Side-chain replacements in a minibinder against a YceI-like protein

The target was a lipid/polyisoprenoid-binding YceI-like domain-containing protein from Paracoccaceae.

Target sequence: MSRIFLSLVFLVSTLLAAHAKPVRYLLEANKSSVGFVYHFNGAPTKGTMPVTSADLTIDFAALHKTTVRISLNVRKARAGFIFATQALREKSVLDVANHPQIRFSSTKVSRTATGARVVGMVTIRGVTNPLTLNAVFYRQKGSAPKDLSKLSILLTGSISRLAFGAAGYPKLVGDRIDLRILARIRQME

Starting binder sequence: MSEVLEYIKEMLKIVRAIVKDDEVVERTKRELEDGAKNDPDKFYQYALGMLAYAKNKAKEAGGKIGERNMKELKIEEKDMNEAYKILKAQ

Backbone model:
Amino acid sequence: MSRIFLSLVFLVSTLLAAHAKPVRYLLEANKSSVGFVYHFNGAPTKGTMPVTSADLTIDFAALHKTTVRISLNVRKARAGFIFATQALREKSVLDVANHPQIRFSSTKVSRTATGARVVGMVTIRGVTNPLTLNAVFYRQKGSAPKDLSKLSILLTGSISRLAFGAAGYPKLVGDRIDLRILARIRQME
Amino acid sequence: MSEVLEYIKEMLKIVRAIVKDDEVVERTKRELEDGAKNDPDKFYQYALGMLAYAKNKAKEAGGKIGERNMKELKIEEKDMNEAYKILKAQ
């Protein structure tokens, strides 16, 4: 066997070893919403909280390599009614003077039938607890099936406010807080 | 309707005593007036929330809201119930 044939086979084999890599995404904060729903005297009420920062690295071929880190601005949180927004800042609720940010860091990301399950740790009011978010991915309308350059992600989950010490107004405010996050993201590269 | 407007005036005195932000006071006025005209359920929920907030602030200040004692307030939960009945009858 000539040295030329052996060299050609080796070159072809090394070229086929290329693998997909995680892609970094930027959050389009002005097109995204971080929403929560709480019960005020039994009625569902919507609040919002702006994003301070987001680090999003997504590997759609290997979701377990995906990382998500998000920081929210509690100082600019709104709870629907102006009084509820003022009360949100109190020591017995979110204690904004001492805890001006909420942070989430993923620990495990796995594929589901409708998108992904994002397991991680959330820190609210200085207390850290597990949180699982369900994610559904949407491509830009009219885009090619493999075009992942712009995406919308609907994330849902729930928390107990009492689990974070946010126990103020127990006769008026329910324990369960439902999370609904619309993240509009674009590929950096 | 004139009785509800009087309740709104008394609620705004409480809000002004608690907060030093003119934008918050003006938004409160608009939300109460809009609720009274257009959405009695929203008015009621808003008014109850305001009184709960005021009670907590007064508790932090030894029972006072601005220059007044809590016992001197002209607006109680029963007054909000009455305002709600008036609005629902329209």

All structures and outcomes here were computed, not measured, with each effect judged by comparing predicted interfaces.

The first design made the replacement Glu31Asp in the binder's second helix, where the glutamate only grazed the target's Ile82. It was predicted to be harmless but no improvement, so the starting sequence remained the running best. Aspartate kept the same faint contact. It carries the same charge on a shorter side chain, and the lost reach apparently mattered little in this pose.

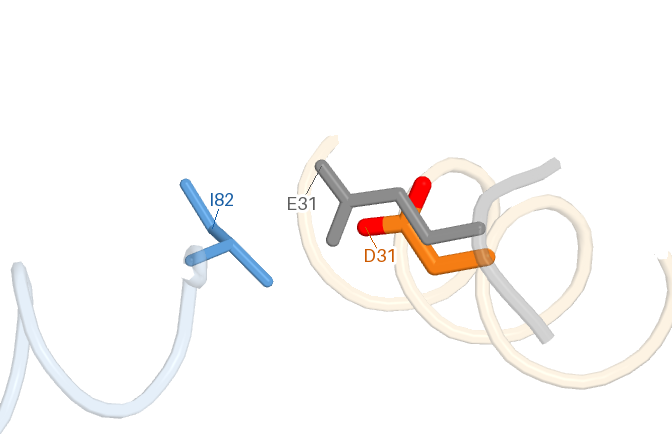
Glu31Asp is shown beside the target's Ile82, with the old side chain gray, the new one orange and target residues blue. Each close-up shows one of several predicted models, with close polar atoms joined by dashes; the discussion ignores those that don't recur across predictions.

Phe43Trp enlarged an aromatic residue in the binder's third helix that had no consistent contact with the target. Predicted binding was essentially unchanged, and the replacement was dropped. Tryptophan did not engage the target either, so its extra surface probably had nothing to offer the interface.

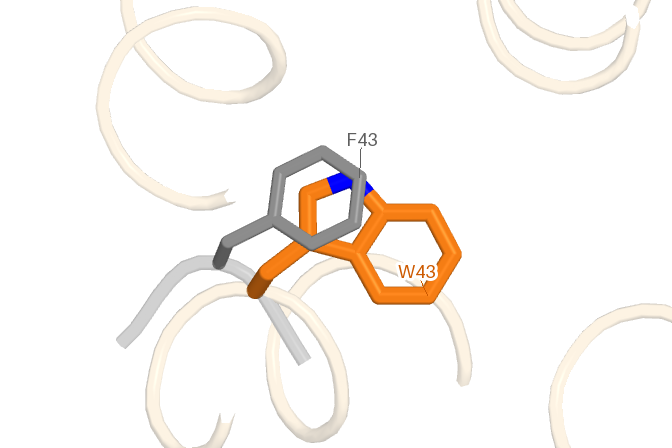
Phe43Trp is shown, with no target residue near enough to be drawn.

Further along that helix, Tyr46Trp replaced a ring that lay against the target's Phe81. This design performed about as well as the running best in silico and was not kept. Tryptophan also rested on Phe81, which suggests that either aromatic side chain could supply the contact.

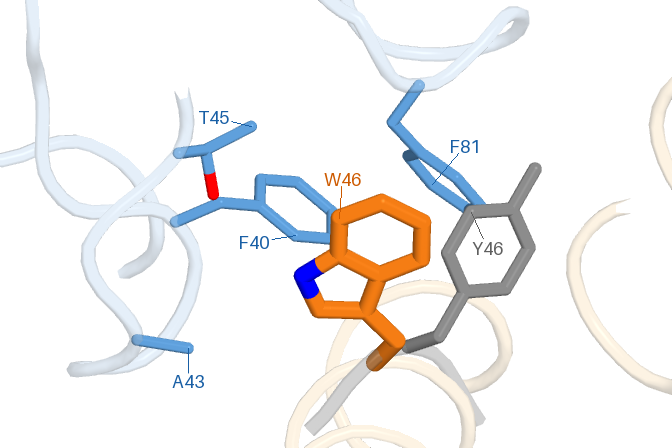
Tyr46Trp is shown with the target's Phe40, Ala43, Thr45 and Phe81, the old binder overlaid on the new pose.

Ala52Leu, also in the third helix, replaced a methyl group that sat against Tyr169 in a target loop. It was predicted to impair binding and was discarded. The complex could no longer be placed with confidence, so no new contacts could be read from it. One plausible explanation is that alanine let the helix lie close to the tyrosine, leaving too little room for leucine.

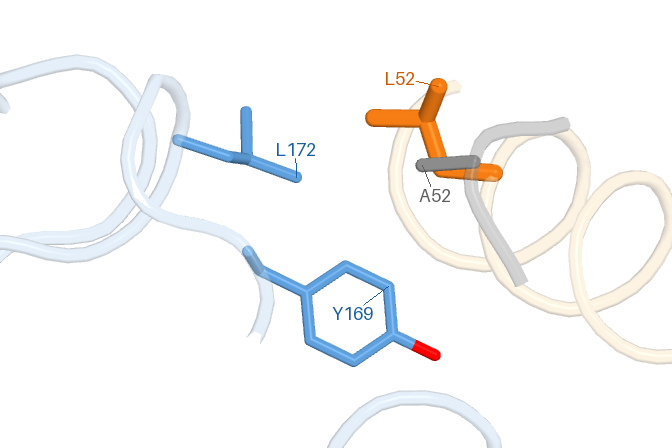
Ala52Leu is shown with the target's Tyr169 and Leu172.

Tyr53Val exchanged a large ring for a small branched side chain. The binder's tyrosine had stretched across the target's Phe83, Gln86, Ala87 and Glu90. The replacement was predicted to be neutral, and the tyrosine stayed. Valine retained Phe83 and Ala87, gave up Gln86 and Glu90, and reached the target's Tyr169. The new hydrophobic contact may have offset the losses.

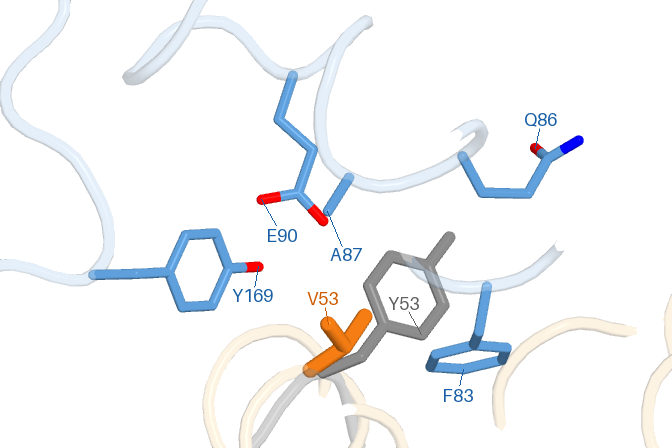
Tyr53Val is shown with the target's Phe83, Gln86, Ala87, Glu90 and Tyr169.

Thr28Ser removed a methyl group from a residue in the binder's second helix that touched the target's Phe83. The design outperformed the starting sequence in silico by a wide margin and became the running best. Serine still touched Phe83, so the contacts alone did not explain the gain. Perhaps the smaller side chain let the phenyl ring settle more comfortably against the helix.

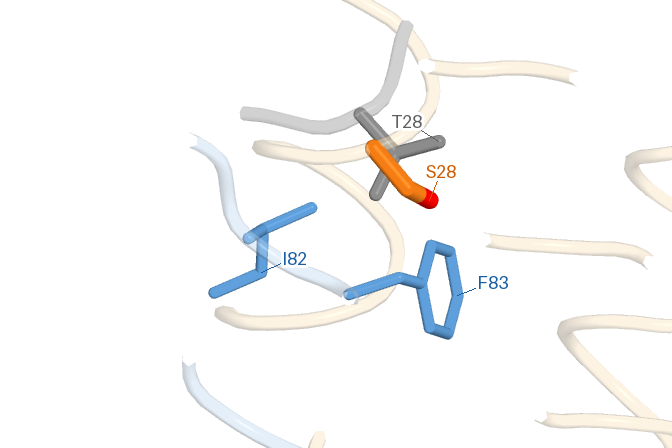
Thr28Ser is shown with the target's Ile82 and Phe83.

With Ser28 in place, Asn56Pro altered a residue in the binder's third helix that both lay against the target's Tyr169 and hydrogen-bonded to it. The replacement was predicted to be very harmful and was rejected. No reliable bound arrangement emerged. Proline cannot reproduce the side-chain hydrogen bond, and it also lacks the backbone NH that a helix normally uses. Either defect could have contributed.

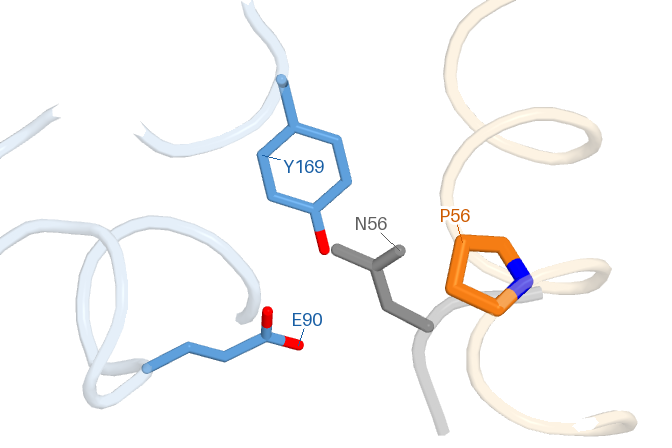
Asn56Pro is shown with the target's Glu90 and Tyr169.

Val15Pro changed a residue in the binder's first helix that contacted the target's Phe83. It was predicted to improve binding and joined Ser28 in the running best. Proline kept that contact, while the binder's Ile18 and Val19 now reached Phe83 too, and its Leu48 met the target's Asn41. Proline often bends a helix, and here a bend may have brought more hydrophobic side chains toward the ring. A residue's reputation as a helix breaker was therefore not enough to anticipate its effect.

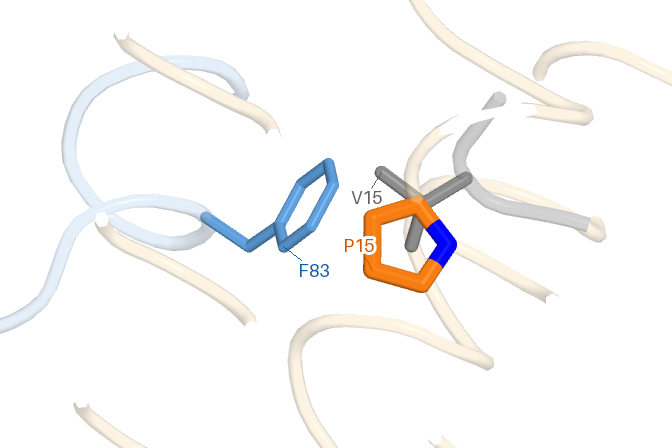
Val15Pro is shown with the target's Phe83.

Val25Ile added a carbon to a side chain in the binder's second helix that had made no lasting target contact. This too was predicted to be helpful, and it was carried forward with Pro15 and Ser28. Isoleucine reached the target's Phe83, while the binder's Pro15 and Ile18 lost touch with it. The longer side chain probably filled space beside the ring that valine could not, and the quality of that fit seemed to matter more than how many residues took part.

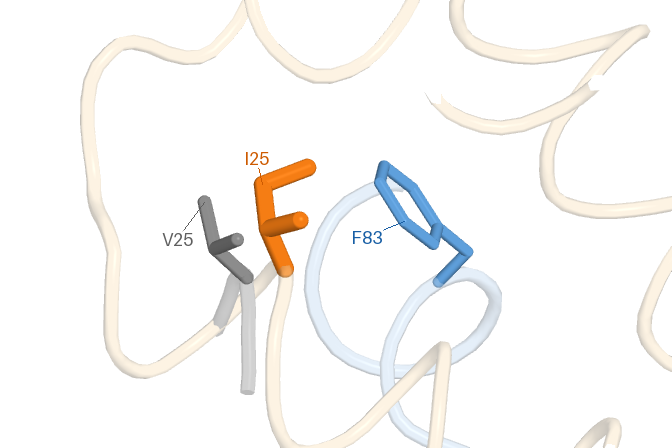
Val25Ile is shown with the target's Phe83.

Arg27Phe put an aromatic ring in place of a flexible, charged side chain in the second helix, which in the running best leaned on the target's Ile82. The design underperformed badly in silico, so arginine was retained. Phenylalanine still met Ile82, and the binder's Tyr46 gained a contact with the target's Phe83, but the binder's Val19, Ile25 and Ser28 all lost theirs. The rigid ring may have shifted the helix and opened the hydrophobic cluster around Phe83.

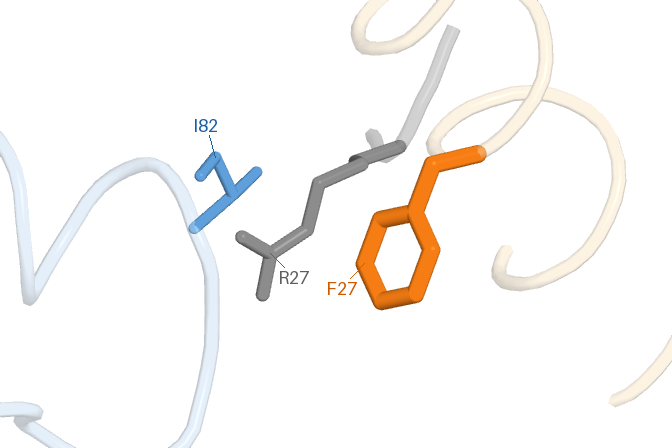
Arg27Phe is shown with the target's Ile82.

Ile25Met swapped the binder's branched isoleucine, which touched the target's Phe83, for an unbranched side chain. The prediction showed no real difference, and isoleucine stayed. Methionine also reached Phe83, and the binder's Arg27 now lay near the target's similarly charged Arg78. Taken with the valine result, this suggested that position 25 needed enough hydrophobic reach more than one exact shape.

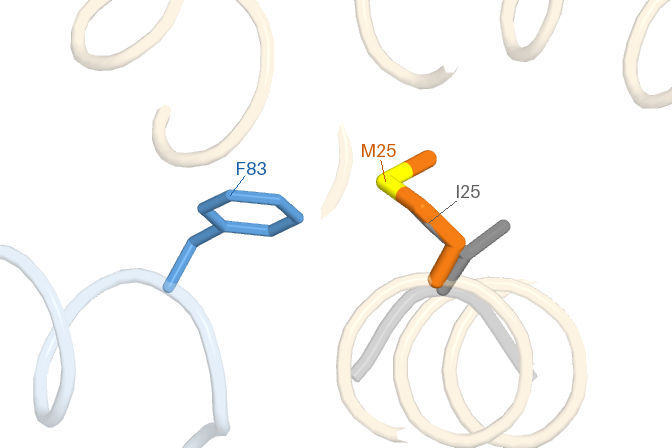
Ile25Met is shown with the target's Phe83.

Gly49Tyr introduced a large side chain in the binder's third helix, where glycine had only brushed the target's Phe40, Phe81 and Phe83. It was predicted to impair binding severely and was not adopted. Tyrosine made contact with the target's Tyr38, Phe40, Phe81 and Ala84, but the binder's Ile25 came away from Phe83. Glycine had probably been useful for the room it left, and filling that room may have wedged the surfaces apart despite the new contacts.

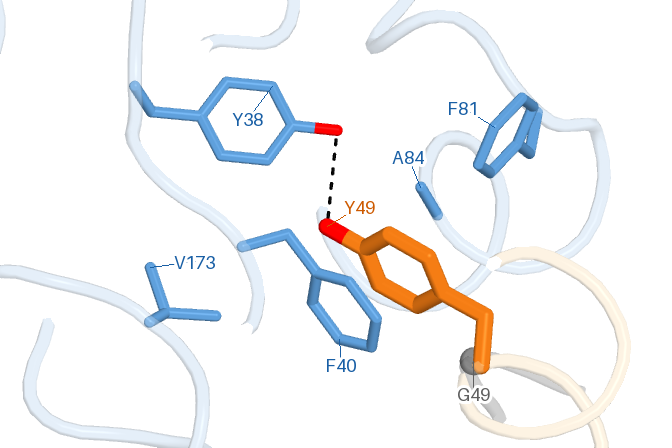
Gly49Tyr is shown with the target's Tyr38, Phe40, Phe81, Ala84 and Val173.

Asp79Tyr replaced an acidic residue in the binder's fourth helix that had no regular contact with the target. It was predicted to be harmless, and the running best stood. Tyrosine found no steady partner either, which likely explains why so large a chemical change had so little effect.

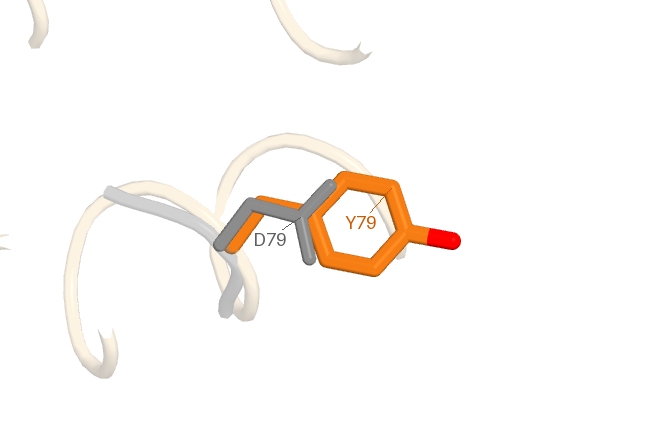
Asp79Tyr is shown, with no target residue within drawing range.

Asn56Leu placed a nonpolar side chain of similar size where the binder's asparagine touched and hydrogen-bonded to the target's Tyr169. The design fell far below the running best in silico and was set aside. Leucine lay against the target's Tyr169 and Glu90 but could not form the hydrogen bond, and the binder's Val19 and Ile25 lost Phe83. Because leucine suits a helix well, helix disruption could hardly explain both replacements at this position. Their shared loss of the hydrogen bond was a likelier common cause.

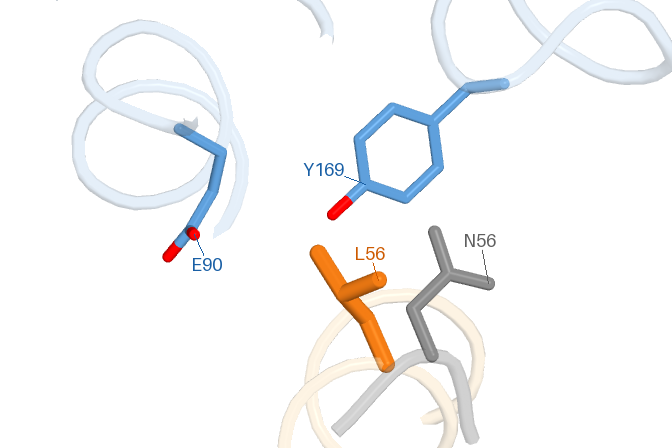
Asn56Leu is shown with the target's Glu90 and Tyr169.

Tyr53Leu substituted an aliphatic side chain for the binder ring spanning the target's Phe83, Gln86, Ala87 and Glu90. It was predicted to be strongly harmful, and tyrosine was kept. Leucine held only Phe83 and Ala87, while the binder's Ile25 lost Phe83 and its Leu48 lost the target's Leu172. Valine had been tolerated here, so the ring was not always essential. Leucine lacked valine's possibly compensating contact with the target's Tyr169, but the two were tried in different binder backgrounds, which left the cause uncertain.

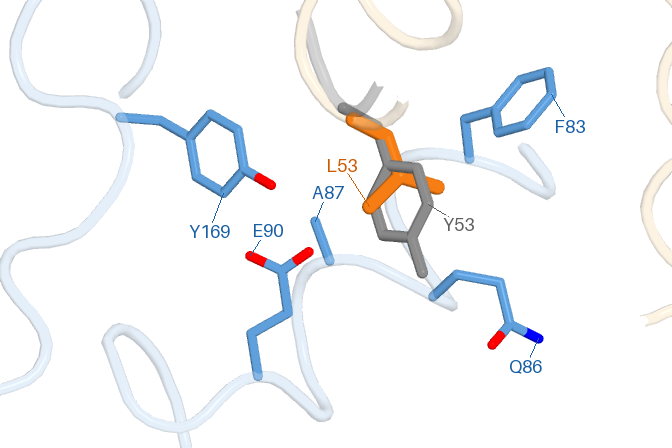
Tyr53Leu is shown with the target's Phe83, Gln86, Ala87, Glu90 and Tyr169.

The best design overall combined Val15Pro, Val25Ile and Thr28Ser. It far outperformed the starting binder in silico, and its interface was predicted with confidence.

Final binder sequence: MSEVLEYIKEMLKIPRAIVKDDEVIERSKRELEDGAKNDPDKFYQYALGMLAYAKNKAKEAGGKIGERNMKELKIEEKDMNEAYKILKAQ

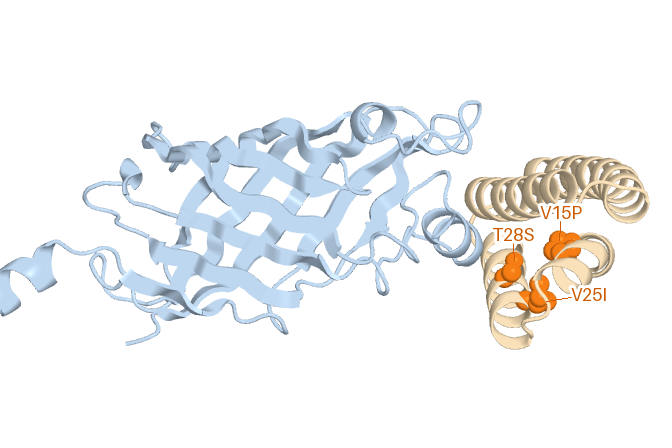
The whole final complex is shown with the target pale blue, the binder pale orange and the side chains that differ from the start as orange spheres.

The predictions favored, above all, a close hydrophobic fit around the target's Phe83, supplied by the binder's Val19, Val24, Ile25, Ser28, Met50 and Tyr53. They preferred a small serine at position 28, isoleucine or methionine at 25, and proline over valine at 15, even though that proline no longer touched the target in the end. Near the target's Phe81 and Ile82, they accepted tyrosine or tryptophan at binder position 46 and favored arginine over phenylalanine at 27. The binder's Glu31 also lay against both residues in the final model and hydrogen-bonded to the backbone of Ile82.

Along the binder's third helix, the predictions favored little or no side chain at positions 49 and 52, a hydrogen-bonding asparagine at 56 facing the target's Tyr169, and tyrosine as the safest choice at 53. The final model also had the binder's Gln45 hydrogen-bonded to the target's Thr45, its Leu48 against the target's Phe40, Asn41 and Leu172, and its Lys57 in a salt bridge with the target's Glu90, though none of these was varied. Larger rings at binder positions 43 and 79, away from the interface, brought no predicted benefit. The changes to avoid, according to the predictions, were added bulk at 49 or 52, loss of the hydrogen bond at 56, and replacements that pulled the binder's Ile25 and its neighbors away from the target's Phe83.